The binder covers a mostly helical surface of an antibiotic biosynthesis monooxygenase from Rhodococcus, where nonpolar patches lie among charged side chains and several asparagines. It is an antibody Fv, made of a heavy and a light variable domain. All structures and binding effects described here are model predictions, not experimental findings.

Target sequence: MKYIRLNGRMTFEPKHFEEVAKICHINAEDARQHPGLLEYSFWANAAKDTIYIHEHYADNDALINHLNNMNSGAVTRLLELVTLGTMECAAEDCPETRAALEAFGSPVNYYTPLARR

Starting design: VH: EVQLVESGGGLVQPGGSLRLSCAASGFLLKFAAMNWVRQAPGKGLEWVGEIRDKKGGGTTHYAESVKGRFTISRDDSKNSLYLQMNSLKTEDTAVYYCARIDNYDDKTGYSFDLTSPWGQGTTVTVSS VL: DIVMTQTPLSLSVTPGQPASISCKSSQSLVYSNGNTLLNWVLQKPGQSPQRLIYEASNRSSGVPDRFSGSGSGTDFTLKISRVEAEDVGVYYCMQTLEGPTFGQGTKLEIK

Modelled complex:
């Protein structure tokens, strides 16, 4: 399997925290329907102005399927409330994966395998 | 800021063709079902057609009055929506709006208070 | 097509008085997830339409609480508890269960 790991952050004004958190719960629950999505989790900081996102996919097909089947209303509302930070993508080089991530319109840094246990 | 800007309206003879554009900013078009709605002079709002988001397969649906003559398309890389109008009739004379009419999560029943943007409209006049 | 019928088609209201607009659909607007897919839209003079109410009773952000929507199934009502001069325009009900369709519109004027 060619695992893909994404890490990201989104920032927002603290007054939006409750609605952003609700959207994160909706997205996490909806993503249970997405095959090969191994982790999809949201982590809040103490200030409630930043959420860190962990994503782990079994392969490129799993990532592309998730991106194509995201809850459109939830994503659209989230992007009205937040600023997306740079995503950190750890994966084997895959032109299709790069194209799909870059279509999201936020910067992506790419890392290839160096060492694993 | 979420915005929609229509362009491409004008005067055209019956039987002619015209292509309208709608530029979206402040949101990603690929996640939006988009609509064209028109308003004839002194009349109410009339839905023209829709194009669904990527999750909905990008399918198009049209009002019976325009089916076979009008084609909706989009270019997500340019964040733009298009309406190709062929075989135009005098009754197609109207202000044409592009609009994001609400998306919500059908599975959970949660209702999102999305910004529901409408453009300023572009005028199409079909006259001999 | 789902036919939307509004009553009345015109209203003339003294400022400060209530207004009520009825909308009936030719079939139920309740979707399989339980949501009622009825919106109210206002078009002020010379402006593009703007949404007031979504899903029959939810006010859009920034809409004054003197506006309220009610109803389910096929019968819907928009109420304005106290009409103000800025409320003039044409009100449309709109279903989104299928390709959207609109009522004929109700023109609200100040008496």
């Amino acid at each position: 399997m060619k695992y893909i790991r994404l890490n990201g952050r989104m920032t927002f004004e603290p007054k939006h925290f409750e609605e952003v958190a609700k959207i994160c719960h909706i997205n996490a629950e909806d993503a249970r329907q997405h095959p090969g999505l191994l982790e999809y989790s949201f982590w809040a900081n103490a200030a409630k102005d930043t959420i860190y996102i962990h994503e782990h996919y079994a392969d490129n097909d799993a990532l592309i399927n998730h991106l194509n089947n995201m809850n459109s209303g939830a994503v659209t509302r989230l992007l009205e409330l937040v600023t997306l930070g740079t995503m950190e993508c750890a994966a084997e080089d895959c032109p299709e994966t790069r194209a799909a991530l870059e279509a999201f319109g936020s910067p992506v840094n790419y890392y290839t395998p160096l060492a694993r246990r | 800021e979420v915005q929609l800007v229509e362009s491409g309206g004008g005067l055209v003879q019956p039987g002619g063709s015209l292509r309208l554009s709608c530029a979206a900013s402040g949101f990603l078009l690929k996640f939006a079902a988009m609509n064209w709605v028109r308003q004839a002079p002194g009349k109410g709002l009339e839905w023209v057609g829709e194009i669904r988001d990527k999750k909905g397969g990008g399918t198009t649906h049209y009002a019976e009055s325009v089916k076979g003559r009008f084609t909706i398309s989009r270019d997500d890389s340019k964040n733009s929506l298009y309406l190709q109008m062929n075989s135009l009739k005098t009754e197609d004379t109207a202000v044409y709006y592009c609009a994001r009419i609400d998306n919500y999560d059908d599975k959970t029943g949660y209702s999102f208070d999305l910004t529901s943007p409408w453009g300023q409209g572009t005028t199409v006049t079909v006259s001999s | 097509d789902i036919v939307m019928t509004q009553t009345p088609l015109s209203l003339s209201v003294t400022p400060g008085q209530p207004a009520s607009i009825s909308c009936k659909s030719s079939q139920s607007l309740v979707y399989s997830n339980g949501n009622t897919l009825l919106n109210w839209v206002l078009q002020k003079p010379g402006q593009s339409p703007q949404r007031l109410i979504y899903e029959a009773s939810n006010r859009s952000s920034g809409v004054p609480d003197r506006f309220s929507g009610s109803g389910s199934g096929t019968d819907f009502t928009l109420k304005i508890s106290r009409v103000e001069a800025e409320d003039v325009g044409v009100y449309y009900c709109m279903q989104t269960l299928e390709g959207p369709t609109f009522g004929q519109g109700t023109k609200l004027e100040i008496k």

Binder residues carry the prefix H: or L: for the heavy or light chain, and target residues carry none. Numbering runs sequentially along each chain rather than following an antibody scheme. The starting contacts all come from the three heavy-chain loops, CDR-H1, CDR-H2 and CDR-H3.

The first mutant, H:F112D, replaces a CDR-H3 phenylalanine that rests against Ile26, Gly73, Ala74 and Arg77. Of the two, the starting design and this mutant, the starting design is predicted to be by far the better binder. The mutant cannot be placed on the target with confidence. A short, charged aspartate probably cannot cover this largely nonpolar patch, even with Arg77 nearby.

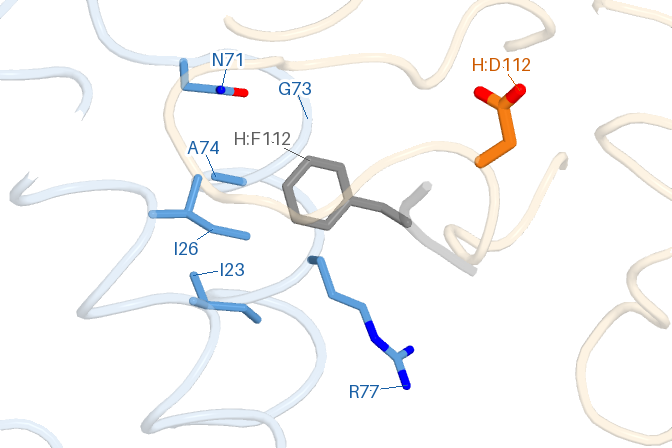
H:F112D, laid onto the earlier pose, with the old side chain in gray, the new one in orange, and target residues including Ile26, Gly73, Ala74 and Arg77 in blue. Only one of the repeated predictions is pictured each time, with dashes for its possible hydrogen bonds; only those that persist from model to model count as bonds in the text.

H:K55W changes a CDR-H2 lysine that lies against Asn69. The binder bearing it is predicted to underperform the starting design. The tryptophan contacts Leu67 and Asn68 and hydrogen-bonds to their backbone, while H:Tyr110 gains a hydrogen bond to Lys22. These added contacts do not explain the decline.

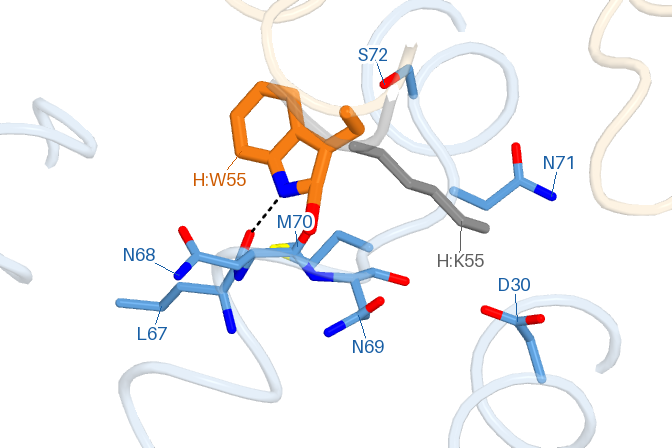
H:K55W beside Asp30 and the target stretch from Leu67 to Ser72.

H:F112V returns to the phenylalanine that spans Ile26, Gly73, Ala74 and Arg77. This mutant is expected to bind far worse than the starting design, and no reliable bound arrangement emerges. Since valine is also nonpolar, hydrophobicity alone seems insufficient, and the site probably needs the reach and broad face of the ring.

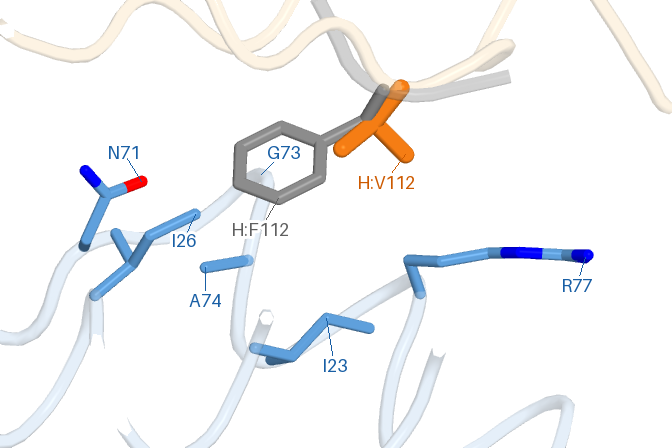
H:F112V among Ile23, Ile26, Asn71, Gly73, Ala74 and Arg77.

H:Y110A replaces a CDR-H3 tyrosine that leans on Lys22 and Ile26. Set against the starting design, the mutant is modelled as a much weaker binder. Its position on the target is uncertain. Alanine is likely too short to reach the nonpolar surface of this helix.

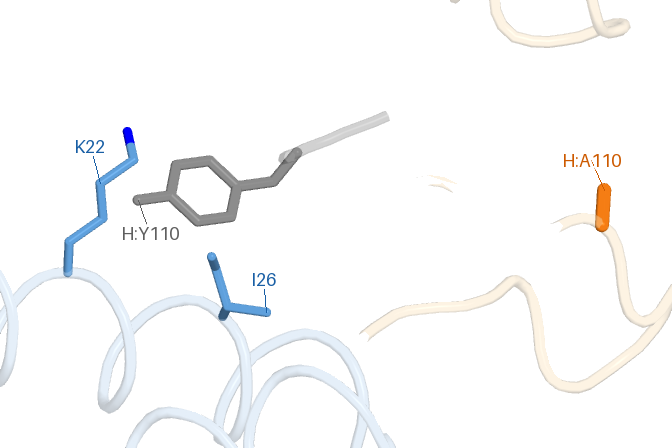
H:Y110A, laid onto the earlier pose, next to Lys22 and Ile26.

H:D53S alters a CDR-H2 aspartate that hydrogen-bonds to Ser72. Between the starting design and this mutant, neither is predicted to be the better binder. The serine makes no lasting contact, but H:Lys55 gains a hydrogen bond to the backbone of Met70. Either the bond to Ser72 contributes little or the new one offsets its loss. The aspartate stays.

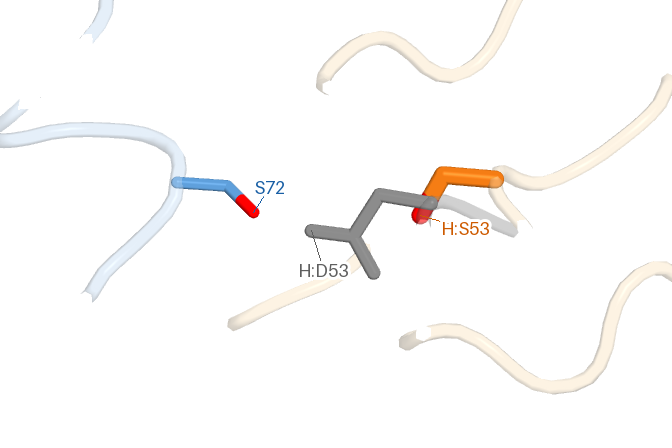
H:D53S beside the target's Ser72.

H:N103S changes a CDR-H3 asparagine that has no steady contact with the target. In the predictions, the binder bearing it performs like the starting design. The serine does not engage the target either, which probably explains the indifference, and it is not carried forward.

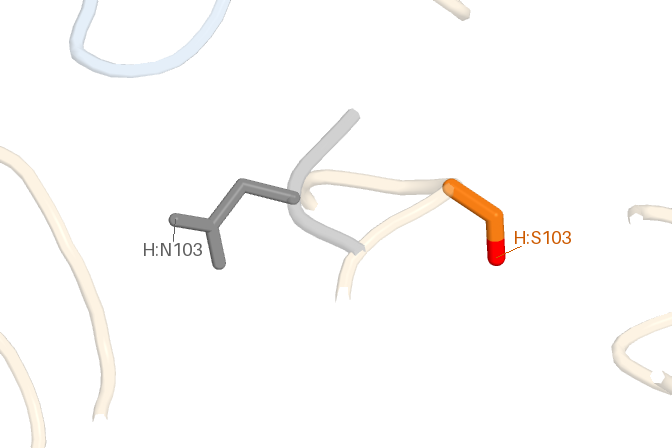
H:N103S, with the old binder laid onto the new pose and no target residue near enough to draw.

H:Y110M/D113I replaces two CDR-H3 residues: the tyrosine on Lys22 and Ile26, and an aspartate whose backbone hydrogen-bonds to Arg77. The mutant is expected to bind about as well as the starting design and is set aside. Methionine keeps the contact with Ile26, while isoleucine only grazes Arg77. H:Phe112 now also reaches Ile23, and H:Thr115 settles against Glu80. Taken with the alanine result, this suggests that position H:110 needs nonpolar reach more than an aromatic ring, although the two replacements could mask each other's effects.

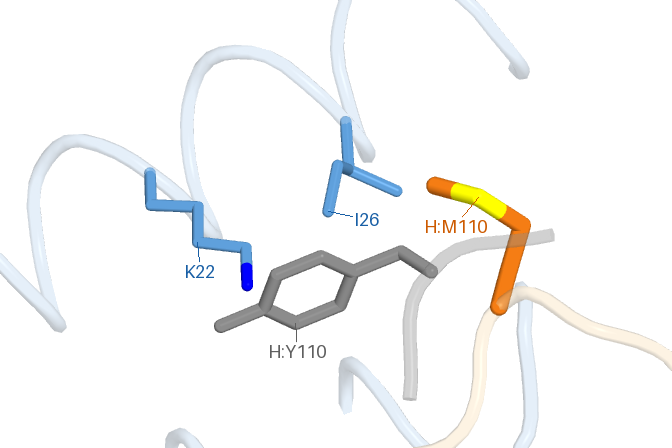
The H:Y110M replacement beside Lys22 and Ile26.

H:N103R puts a long, positively charged side chain in place of the asparagine that lacks a target partner. Compared with the starting design, it is computed to be an equivalent binder and is not kept. The arginine finds no steady partner either. Elsewhere, H:Arg100 meets Thr76, H:Asp106 hydrogen-bonds to Asn71 and H:Leu114 touches Gly73, with no evident net benefit.

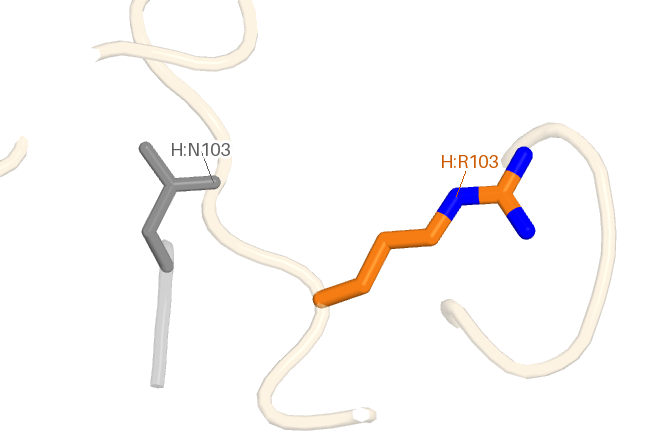
H:N103R, with the old binder overlaid on the new pose and no target residue within drawing range.

H:K55N/L114P changes the CDR-H2 lysine on Asn69 together with a CDR-H3 leucine lying across Thr76 and Arg77. Of the starting design and this mutant, the better predicted binder is the starting design. The mutant has no dependable pose from which to read contacts. Proline may distort the loop and give up the leucine's packing, and asparagine may be too short to stand in for lysine, but the two effects cannot be separated.

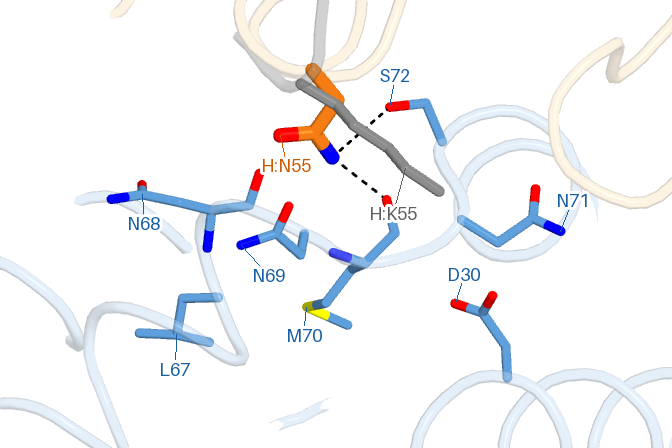
The H:K55N replacement near Asp30 and target residues Leu67 to Ser72.

H:N103L tries a nonpolar side chain in place of the uninvolved CDR-H3 asparagine. The binder bearing it is predicted to perform like the starting design, which remains the best design so far. Leucine also makes no steady contact. With small, charged and nonpolar replacements all behaving alike, this position appears to lie outside the working interface.

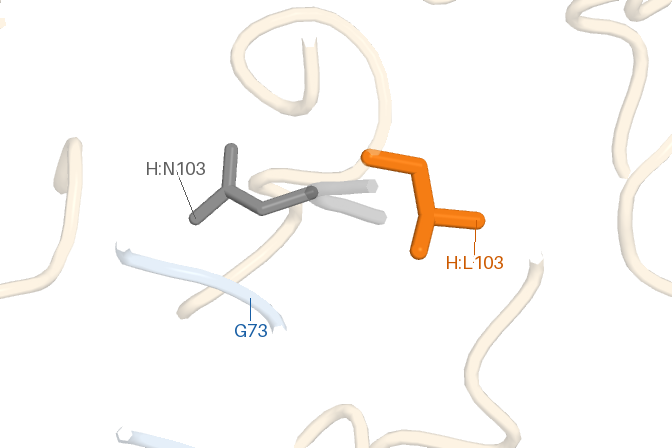
H:N103L with the target's Gly73.

H:K30R replaces a CDR-H1 lysine that only brushes Ala103. The mutant is expected to bind better than the starting design and becomes the best design so far. Arginine hydrogen-bonds to Asn68 and to the backbone of Leu67. The charge is unchanged, so the gain probably comes from the longer reach and multiple hydrogen-bond donors of the guanidinium group.

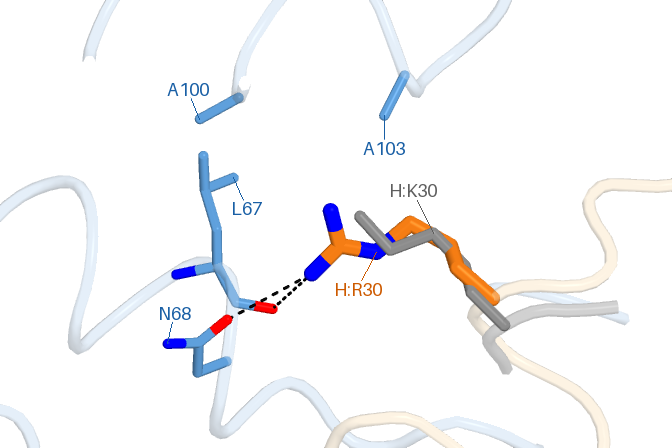
H:K30R with Leu67, Asn68, Ala100 and Ala103.

H:F31Y, made on top of H:K30R, adds a hydroxyl to a CDR-H1 ring nestled among Met70, Ser72, Val75 and Phe104. Set against the best design so far, it is modelled as a stronger binder and is carried forward. Tyrosine keeps those contacts and adds a hydrogen bond to the backbone of Leu67. The likely advantage is a polar anchor gained without giving up any packing.

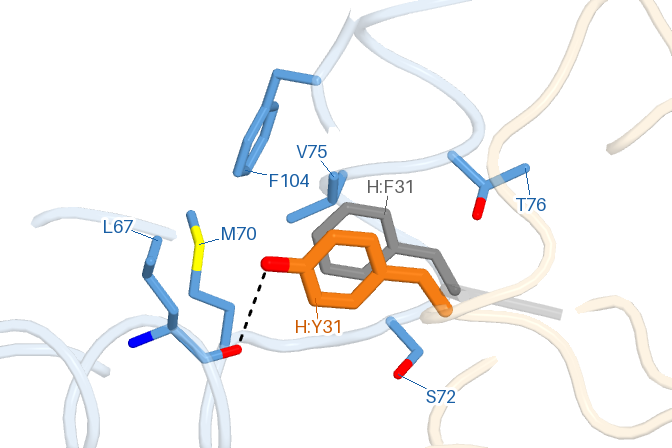
H:F31Y among Leu67, Met70, Ser72, Val75, Thr76 and Phe104.

H:Y31F/T115F returns that tyrosine, with its bond to Leu67, to phenylalanine and replaces a CDR-H3 threonine that hydrogen-bonds to Glu80 through both backbone and side chain. Of the two, the best design so far is predicted to bind far better than the mutant, so neither replacement is kept. H:Phe31 contacts Val75, Leu79 and Phe104 but no longer Leu67, Met70 or Ser72, and H:Phe115 retains only the backbone bond. H:Lys55 leaves Asn69, while H:Lys107 picks up a bond to that residue's backbone and a salt bridge with Asp30. Losing both hydroxyls plausibly contributes, but the effect of H:T115F alone is untested.

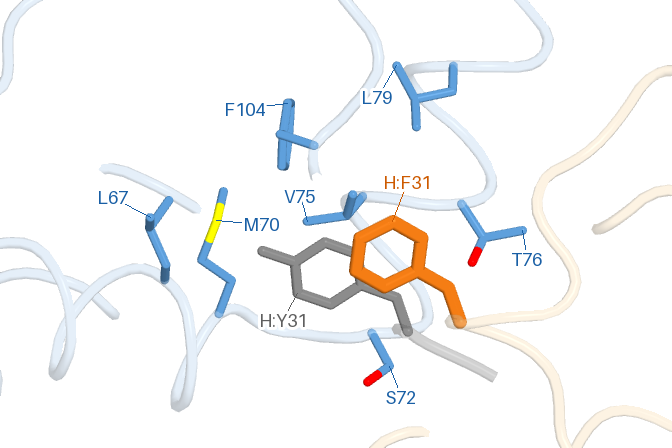
The H:Y31F replacement with target residues including Leu67, Met70, Val75, Leu79 and Phe104.

H:K54V/D105Y changes a CDR-H2 lysine resting on Asn68 and a CDR-H3 aspartate that, in the best design so far, only skims Asn71, Ser72 and Gly73. The binder bearing both is predicted to outperform that design, and both are kept. Valine maintains the contact with Asn68, and the tyrosine's backbone hydrogen-bonds to Asn71. Alongside it, H:Tyr104 settles on Ser72 and Gly73, and H:Asp106 on Ile26. The benefit may come from a closer fit of this stretch of CDR-H3, though neither replacement can be credited alone.

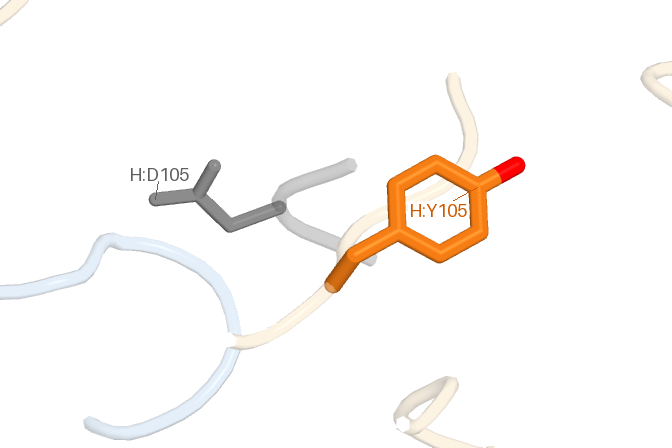
The H:D105Y replacement, with the old binder laid onto the new pose and no target residue close enough to show.

The best design overall carries H:K30R/F31Y/K54V/D105Y. It is predicted to bind far better than the starting design, and its interface is modelled with confidence.

Final design: VH: EVQLVESGGGLVQPGGSLRLSCAASGFLLRYAAMNWVRQAPGKGLEWVGEIRDVKGGGTTHYAESVKGRFTISRDDSKNSLYLQMNSLKTEDTAVYYCARIDNYYDKTGYSFDLTSPWGQGTTVTVSS VL: DIVMTQTPLSLSVTPGQPASISCKSSQSLVYSNGNTLLNWVLQKPGQSPQRLIYEASNRSSGVPDRFSGSGSGTDFTLKISRVEAEDVGVYYCMQTLEGPTFGQGTKLEIK

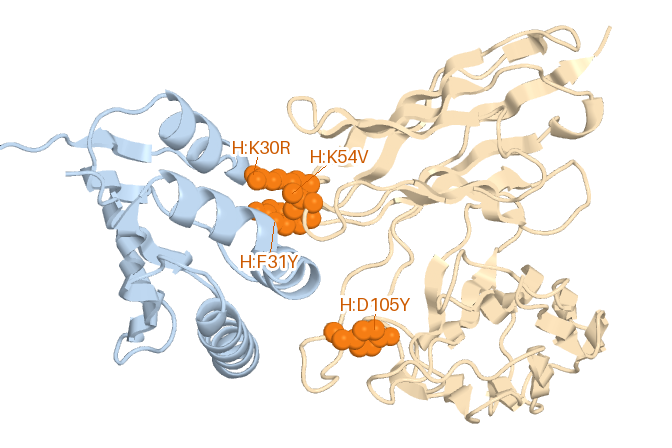
The whole final complex, with the target in pale blue, the binder in pale orange and the side chains that differ from the start as orange spheres.

Against this target, the predictions favor a heavy-chain interface built on large nonpolar side chains with hydrogen bonds around them. They call for a phenylalanine ring at H:112, between Ile26 and the Gly73 to Arg77 stretch, and a side chain at H:110 long enough to reach Ile26. In CDR-H1 they prefer arginine at H:30, bonding to Asn68, and tyrosine at H:31, which covers Met70, Val75 and Phe104 while bonding to the Leu67 backbone. Valine at H:54 and tyrosine at H:105 are favored as a pair. H:Leu28 on Leu79 and Phe104, and the salt bridge from H:Arg100 to Glu80, appear in both the starting and final designs but are untested.

Position H:103 tolerates varied chemistry, and H:53 accepts serine. The predictions argue against small or charged replacements like valine and aspartate at H:112, alanine at H:110 and tryptophan at H:55. On the less direct evidence of paired replacements, they also favor keeping leucine at H:114 and a small hydrogen-bonding side chain at H:115, facing Glu80.